Nanobody substitutions against ArgJ

The surface this nanobody covers is a patch of helices and loops, with a little strand, where aromatic and aliphatic side chains lie among charged ones. It belongs to the arginine biosynthesis bifunctional protein ArgJ from Spirochaetota, and the sequence may be just one domain. All structures and binding outcomes here are predictions, with no measured affinities behind them.

Target: MAKKIAGDGEGATHLIECNVCGAKNDEVARNLAKSVISSSLVKAAFFGKDANWGRILCAMGYSGELFTQSGTSVFFDSGAGEIEVFHKGVPLDFDEPKAKEILGETEVRIRIELEDGKGKGTAWGCDLTYDYVKINGDYRT

Starting nanobody: QVQLQESGGGLVQPGGSLRLSCAASGTTLAHNIMGWYRQAPGKERELVASILLFDRLYYAESVEGRFTISRDNVKNTLYLQMNSLKPEDTAMYYCRDYISGSWGQGTQVTVSS

Computed backbone of the complex, before any changes:
């Protein structure tokens, strides 16, 4: 369950969900999702409404998990729509104004699709200074 | 602070070659995702080539086989070797460090007879 953390007195927040599917197993998927959502550089890209697939790939690389980059696809979606930015190892020429609209919503999802197996995992966080990370019912700080 | 400085642009005849350099400071290029972009007058900036994770390479279809991206980790410098240049390669060329989100100031490449 993703909830708006910035209550009426806290100022604007972005609730960010990272879904990973197709990883070797669920543990790998969870660790990849956690690495992405915990990355200060990914959070900064969201603050700037920058659909920065490079920072997402780097966060996955820093996770310590193995994954096949040439089978990796990255999407962003929200109430404003969906956009693919990296497709099976190939950077896309995506509609940047549309991506900015998608990243302008208060709740945004990063969806990462792999071709390594059937593993699935999700992590949640935000772009505020305090960190809240949830991984399949487990909390990390 | 990350600083990227491109060089190596210039005027060249069709069929010619140029080697662009992007010297980086404030970041280490080893294991980073880096790319070269170009922007022709009146057009959107487009990705030309990238070094992805594990040194896997990406090239836009329009330059594949003619351009080679590489990096020298000792000199902390990204390169773009451009061979068999065509007039449509005329553009301002920029390097990008995806980690910092930084861009260089660009170097002009002009291919004309």
């Amino acid at each position: 369950m993703a909830k708006k953390i910035a209550g009426d007195g806290e100022g604007a927040t972005h609730l960010i969900e990272c879904n990973v599917c197709g990883a070797k197993n669920d543990e790998v998927a969870r660790n990849l999702a956690k690495s992405v959502i915990s990355s200060s550089l990914v959070k900064a890209a969201f603050f700037g409404k920058d659909a920065n697939w490079g920072r997402i790939l780097c966060a996955m690389g820093y996770s310590g998990e193995l994954f096949t980059q040439s089978g990796t696809s990255v999407f962003f979606d929200s109430g404003a729509g969906e956009i693919e930015v990296f497709h099976k190892g190939v950077p896309l020429d995506f509609d940047e104004p549309k991506a900015k609209e998608i990243l302008g919503e208060t709740e945004v999802r990063i969806r990462i699709e792999l071709e390594d197996g059937k593993g699935k995992g999700t992590a949640w966080g935000c772009d505020l200074t305090y960190d809240y990370v949830k991984i399949n019912g487990d909390y990390r700080t | 602070q990350v600083q990227l400085q491109e060089s190596g642009g210039g005027l060249v005849q069709p069929g010619g070659s140029l080697r662009l350099s992007c010297a980086a400071s404030g970041t280490t290029l080893a294991h980073n995702i880096m790319g070269w972009y170009r922007q022709a007058p009146g057009k959107e900036r487009e990705l030309v080539a990238s070094i992805l994770l594990f040194d896997r390479l990406y090239y836009a279809e329009s330059v594949e086989g003619r351009f080679t991206i590489s990096r020298d980790n000792v000199k902390n410098t990204l390169y773009l070797q451009m061979n068999s240049l065509k007039p449509e390669d005329t553009a301002m060329y920029y390097c990008r460090d995806y980690i910092s989100g930084s861009w260089g100031q660009g170097t002009q490449v002009t291919v004309s007879s």

Numbering is sequential along each chain, not by an antibody scheme. Substitutions are always in the binder, and each mutant is made from and compared with the best design so far, initially the starting nanobody.

What do L53I and Y58A do together? In CDR2, binder L53 rests against target L57, C58, F67 and Q69, with a backbone hydrogen bond to Q69, while binder Y58 covers target V90 and P91.

Prediction: The mutant is expected to bind more weakly and has no reliable pose. Isoleucine's earlier branching may fit poorly, or alanine may leave the target loop uncovered.

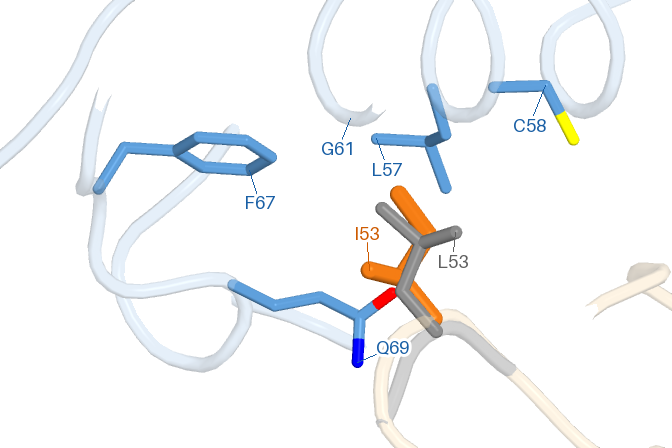
L53I overlaid on the earlier design's pose near target L57, C58, F67 and Q69, with the old side chain gray, the new one orange and target residues blue. The close-ups each come from a single predicted structure, whose polar contacts are dashed; the description keeps to bonds found in a majority of the models.

How does L53V fare with I99P? Besides the same leucine, this replaces CDR3's I99, which touches target C58 and makes a backbone hydrogen bond to target R55.

Prediction: The modelled interaction gets weaker, and the binder's placement is uncertain. Valine has less reach than leucine, and proline restricts the backbone and removes its amide hydrogen, so either could be responsible.

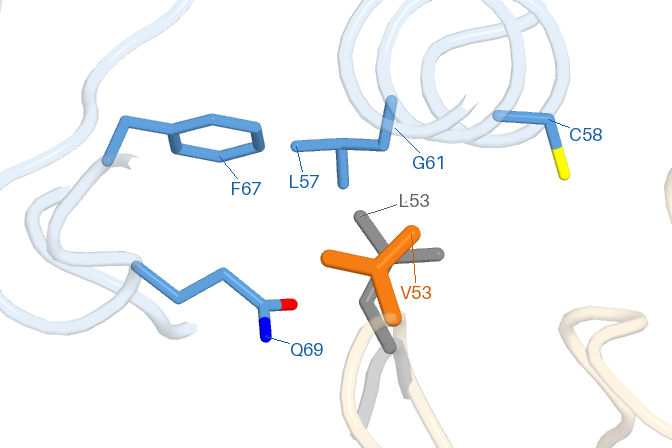
L53V beside target L57, C58, F67 and Q69.

What if I33K joins L53S? Binder I33, in CDR1, lies against target W53, G54, L57 and C58, sharing the latter two with binder L53.

Prediction: The pair is computed to be unfavorable, with no dependable pose. A charge and a small hydroxyl group probably suit this largely nonpolar helix face poorly.

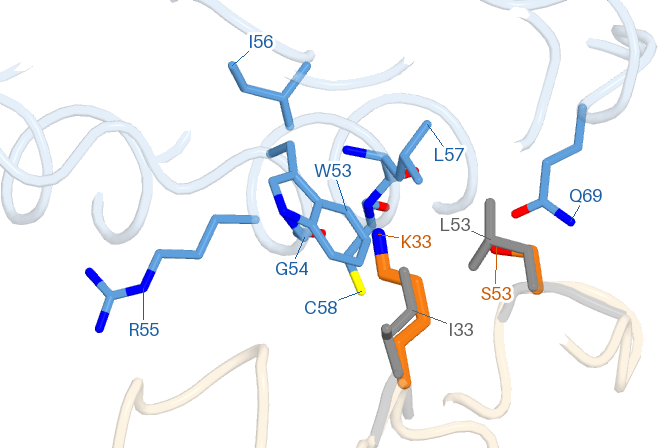
L53S and I33K overlaid on the earlier pose near target W53, L57, C58 and Q69.

What is the effect of L52F? This CDR2 leucine sits against the target's aromatic W53 and F86.

Prediction: Binding is predicted to be weaker, and no convincing complex forms. Phenylalanine is also hydrophobic, so the likely difficulty is fitting its larger, rigid ring.

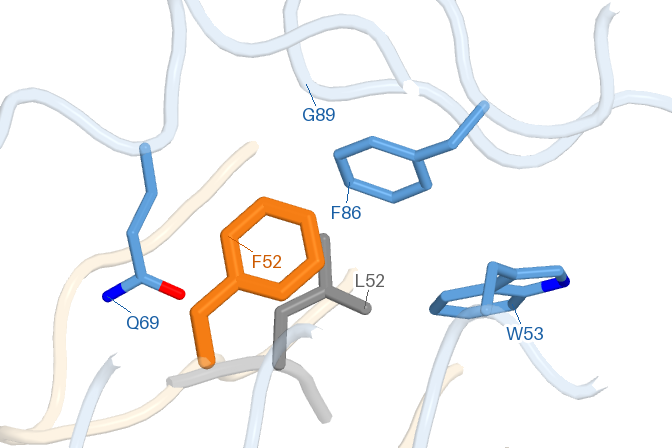
L52F beside target W53, Q69, F86 and G89.

What about Y98V with G101P in CDR3? Binder Y98 contacts target W53 and G54 and has a backbone hydrogen bond to R55, a target residue that binder G101 only grazes.

Prediction: This mutant is computed to be unfavorable and lacks a settled pose. Losing the aromatic ring may cost packing, or proline may distort the loop.

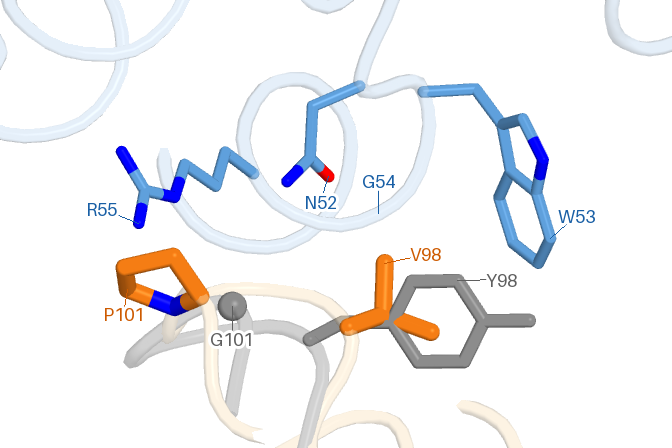
Y98V and G101P overlaid on the earlier pose near target N52, W53, G54 and R55.

What does I99A do alone? The isoleucine meets target C58 and has a backbone hydrogen bond to target R55.

Prediction: The modelled interaction weakens, leaving no trustworthy pose. Alanine can still form backbone bonds, which suggests that the larger side chain provides packing or supports the loop's shape.

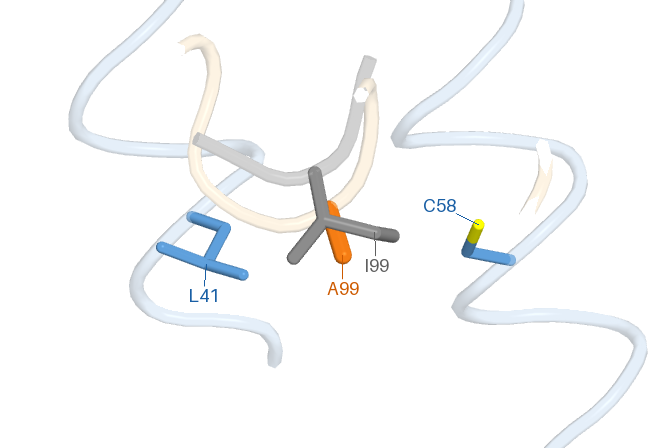
I99A near target L41 and C58.

How do I99T and S100T combine? Both original CDR3 residues form backbone hydrogen bonds with target R55, and I99 also touches target C58.

Prediction: The mutant is predicted to bind more weakly, without a clear placement. Threonine adds polarity at 99 and branching at 100, and their effects cannot be separated.

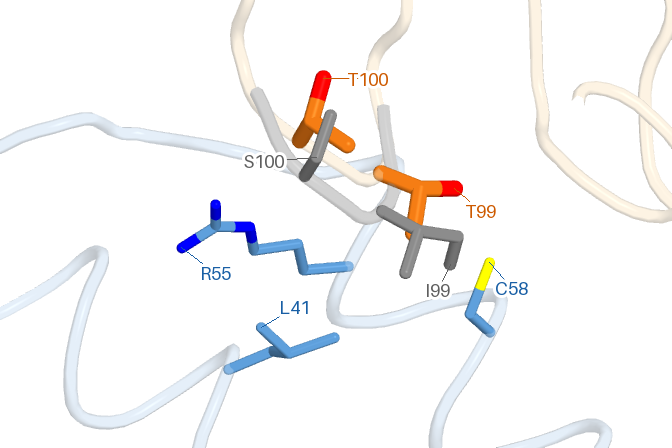
I99T and S100T near target L41, R55 and C58.

What follows from I33P with R56G? Binder I33 lies on target W53, G54, L57 and C58, whereas R56 in CDR2 only brushes target Q69.

Prediction: This mutant is predicted to bind far more tightly and becomes the best design so far. P33 keeps only the C58 contact, and G56 still just brushes Q69. Binder Y98 gains target P91, and binder I99 gains a backbone hydrogen bond to target N52. Binder L53 leaves target F67, binder Y58 leaves P91, and framework E46 no longer sits near the like-charged target D93. The binder seems to settle differently, perhaps because proline stiffens CDR1, though neither substitution is tested alone.

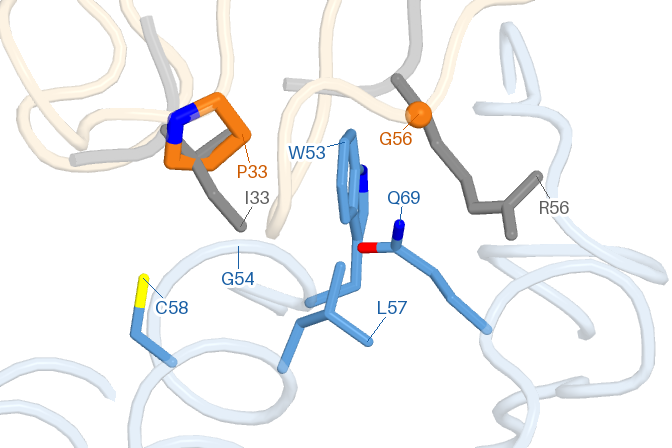
I33P and R56G near target W53, G54, L57, C58 and Q69.

With P33 and G56 in place, what do F54E and I99A do? CDR2's F54 has no lasting target contact. Binder I99 now lies against target R55 and C58, with backbone hydrogen bonds to target N52 and R55.

Prediction: The modelled interaction gets much weaker, and the pose becomes unreliable. Given its earlier result, I99A could be enough to explain this, leaving glutamate's effect unknown.

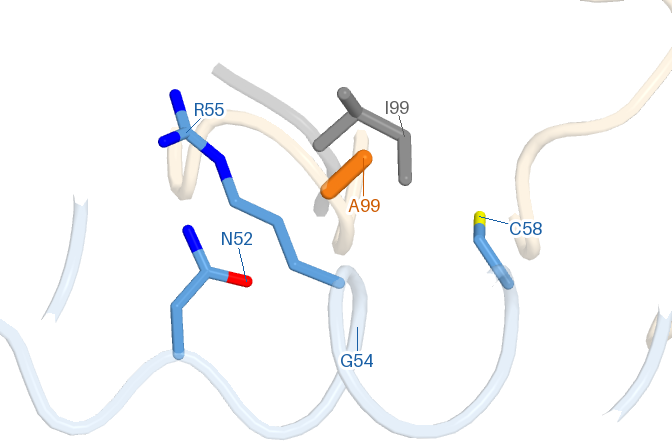
I99A near target N52, G54, R55 and C58.

And L52F with I99A? Binder L52 now touches target W53, Q69 and F86, while I99 adjoins target R55 and C58.

Prediction: The combination is computed to be strongly unfavorable, with no credible pose. Each was unfavorable alone in the starting design, so crowding at 52 and lost bulk at 99 may both contribute.

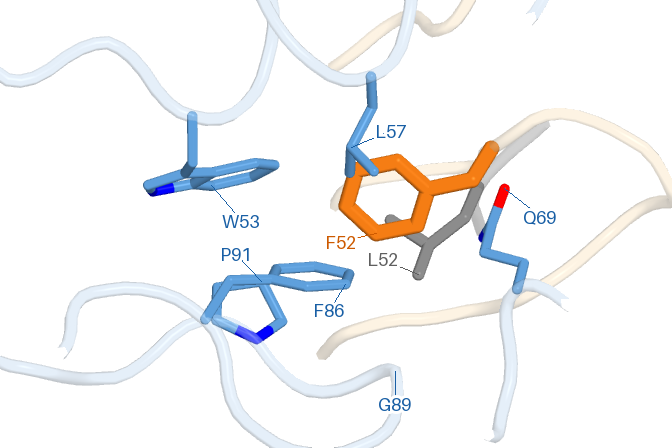
L52F near target W53, Q69, F86 and P91.

What happens with L53G and Y98W? Binder L53 contacts target L57, C58 and Q69, keeping its backbone bond to Q69, and binder Y98 meets target W53 and P91.

Prediction: Much weaker binding is expected, and the binder finds no clear position. Glycine gives up the leucine's packing, while tryptophan may be too broad for the tyrosine's place.

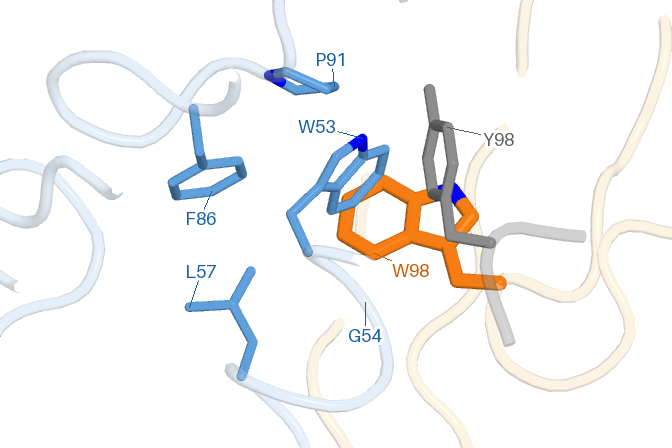
Y98W near target W53, G54, L57, F86 and P91.

How do S50V and Y58D fare in CDR2? Binder S50 skims target P91, and binder Y58 rests on target V90.

Prediction: The pair is computed to be very unfavorable and yields no firm pose. Aspartate's charge is probably a poor partner for V90, although the added bulk at 50 could also matter.

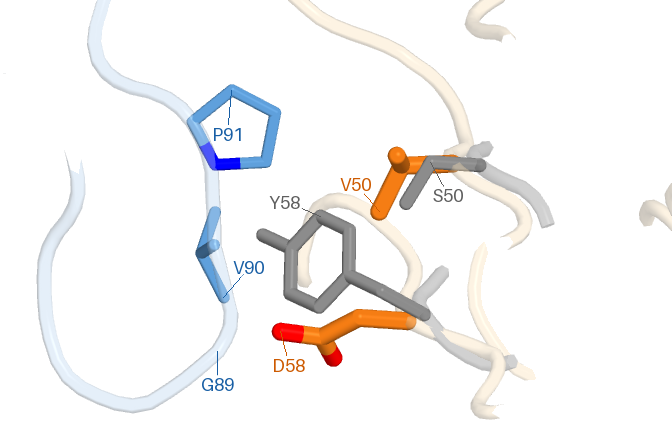
Y58D and S50V near target G89, V90 and P91.

What does I99A do alone now that P33 and G56 are present? The isoleucine lies against target R55 and C58, with backbone bonds to target N52 and R55.

Prediction: The mutant is predicted to bind far more weakly, again with an uncertain pose. A methyl group appears too small here in either background.

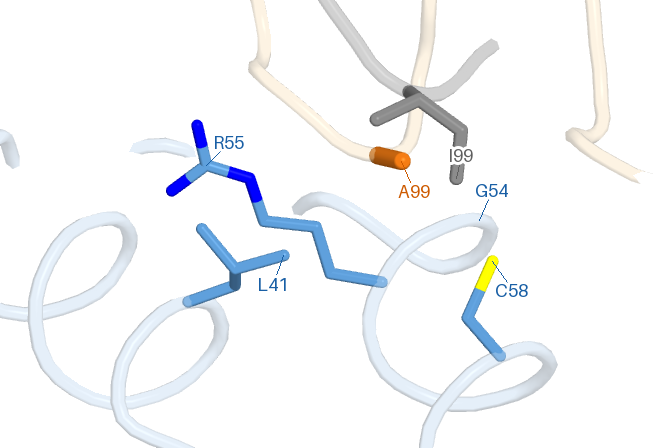
I99A near target L41, G54, R55 and C58.

What comes of Y58R with I99W? The binder's tyrosine touches target V90, and its isoleucine touches target R55 and C58.

Prediction: The modelled interaction becomes far weaker, with no dependable arrangement. Arginine brings charge to a nonpolar contact, and tryptophan may crowd the target helix.

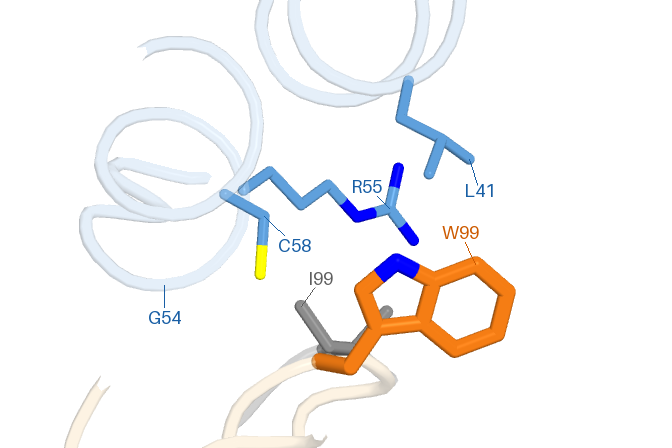
I99W overlaid on the earlier pose near target L41, G54, R55 and C58.

What does Y58V do alone? The binder tyrosine's packing partner is target V90.

Prediction: The substitution is computed to be favorable, making this the best design so far. V58 still meets V90, so the contacts do not explain the gain. A compact hydrophobic side chain may simply be sufficient here.

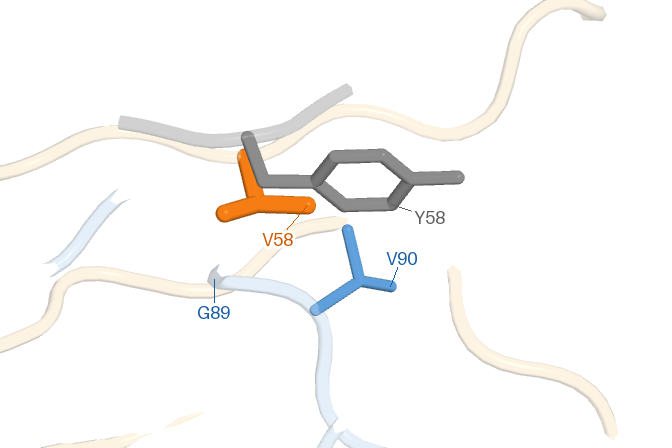
Y58V beside target G89 and V90.

With V58 carried forward, how do G56R and I99V fare? Binder G56 hardly reaches target Q69, while I99 packs against target R55 and C58 and has backbone bonds to target N52 and R55.

Prediction: The mutant is predicted to bind more tightly, and both substitutions are kept. The restored R56 lies against target Q69 and S70, while binder L52 loses its Q69 contact. V99 retains the backbone bonds but loses the packing against R55 and C58. Arginine's reach may help, and valine may preserve the loop's shape better than alanine, but neither can be credited alone.

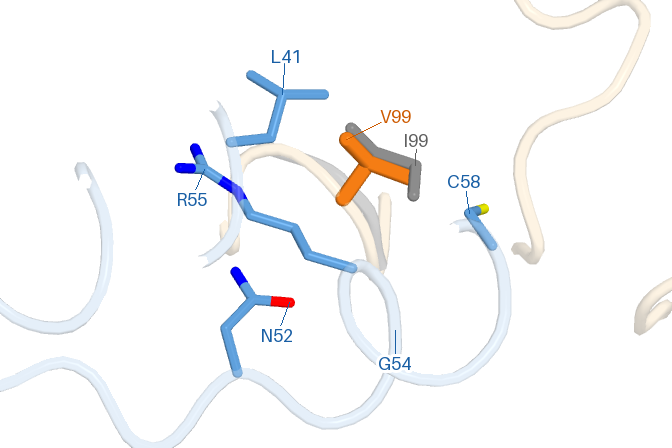
I99V near target L41, N52, G54, R55 and C58.

This mutant is the overall best, with a confident modelled interface and far tighter predicted binding than the start. Its net substitutions are I33P, Y58V and I99V.

Final nanobody: QVQLQESGGGLVQPGGSLRLSCAASGTTLAHNPMGWYRQAPGKERELVASILLFDRLVYAESVEGRFTISRDNVKNTLYLQMNSLKPEDTAMYYCRDYVSGSWGQGTQVTVSS

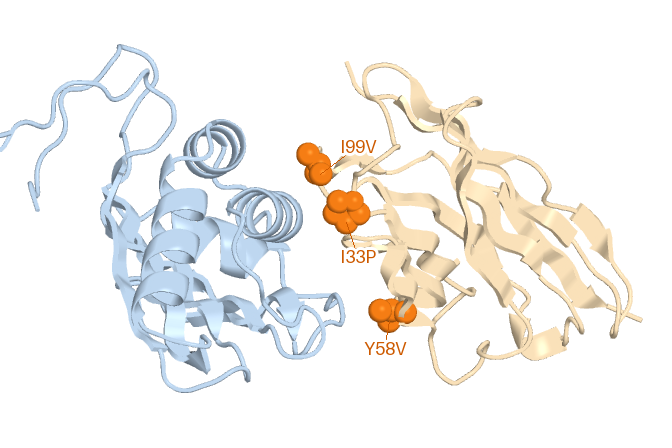
The final complex, with the target pale blue, the binder pale orange and side chains that differ from the start as orange spheres.

What does this target want from a binder? The predictions favor nonpolar cover for its helix face and neighboring loop: binder P33 on target C58, L52 on W53 and F86, L53 on L57, C58 and Q69, Y98 on W53 and P91, and V58 on V90. At binder position 99 they favor a branched aliphatic residue, with backbone hydrogen bonds to target N52 and R55. Binder R56 adds contact with target Q69 and S70. Binder L47 also touches target P91, and binder R45 and R96 form salt bridges with target D93 and E96 respectively, though these three positions are never varied.

The clearest things to avoid, by these predictions, are phenylalanine at binder position 52 and alanine at 99. Charge at 33 or 58 and replacement of L53 or Y98 also look unfavorable, but that evidence comes only from paired substitutions.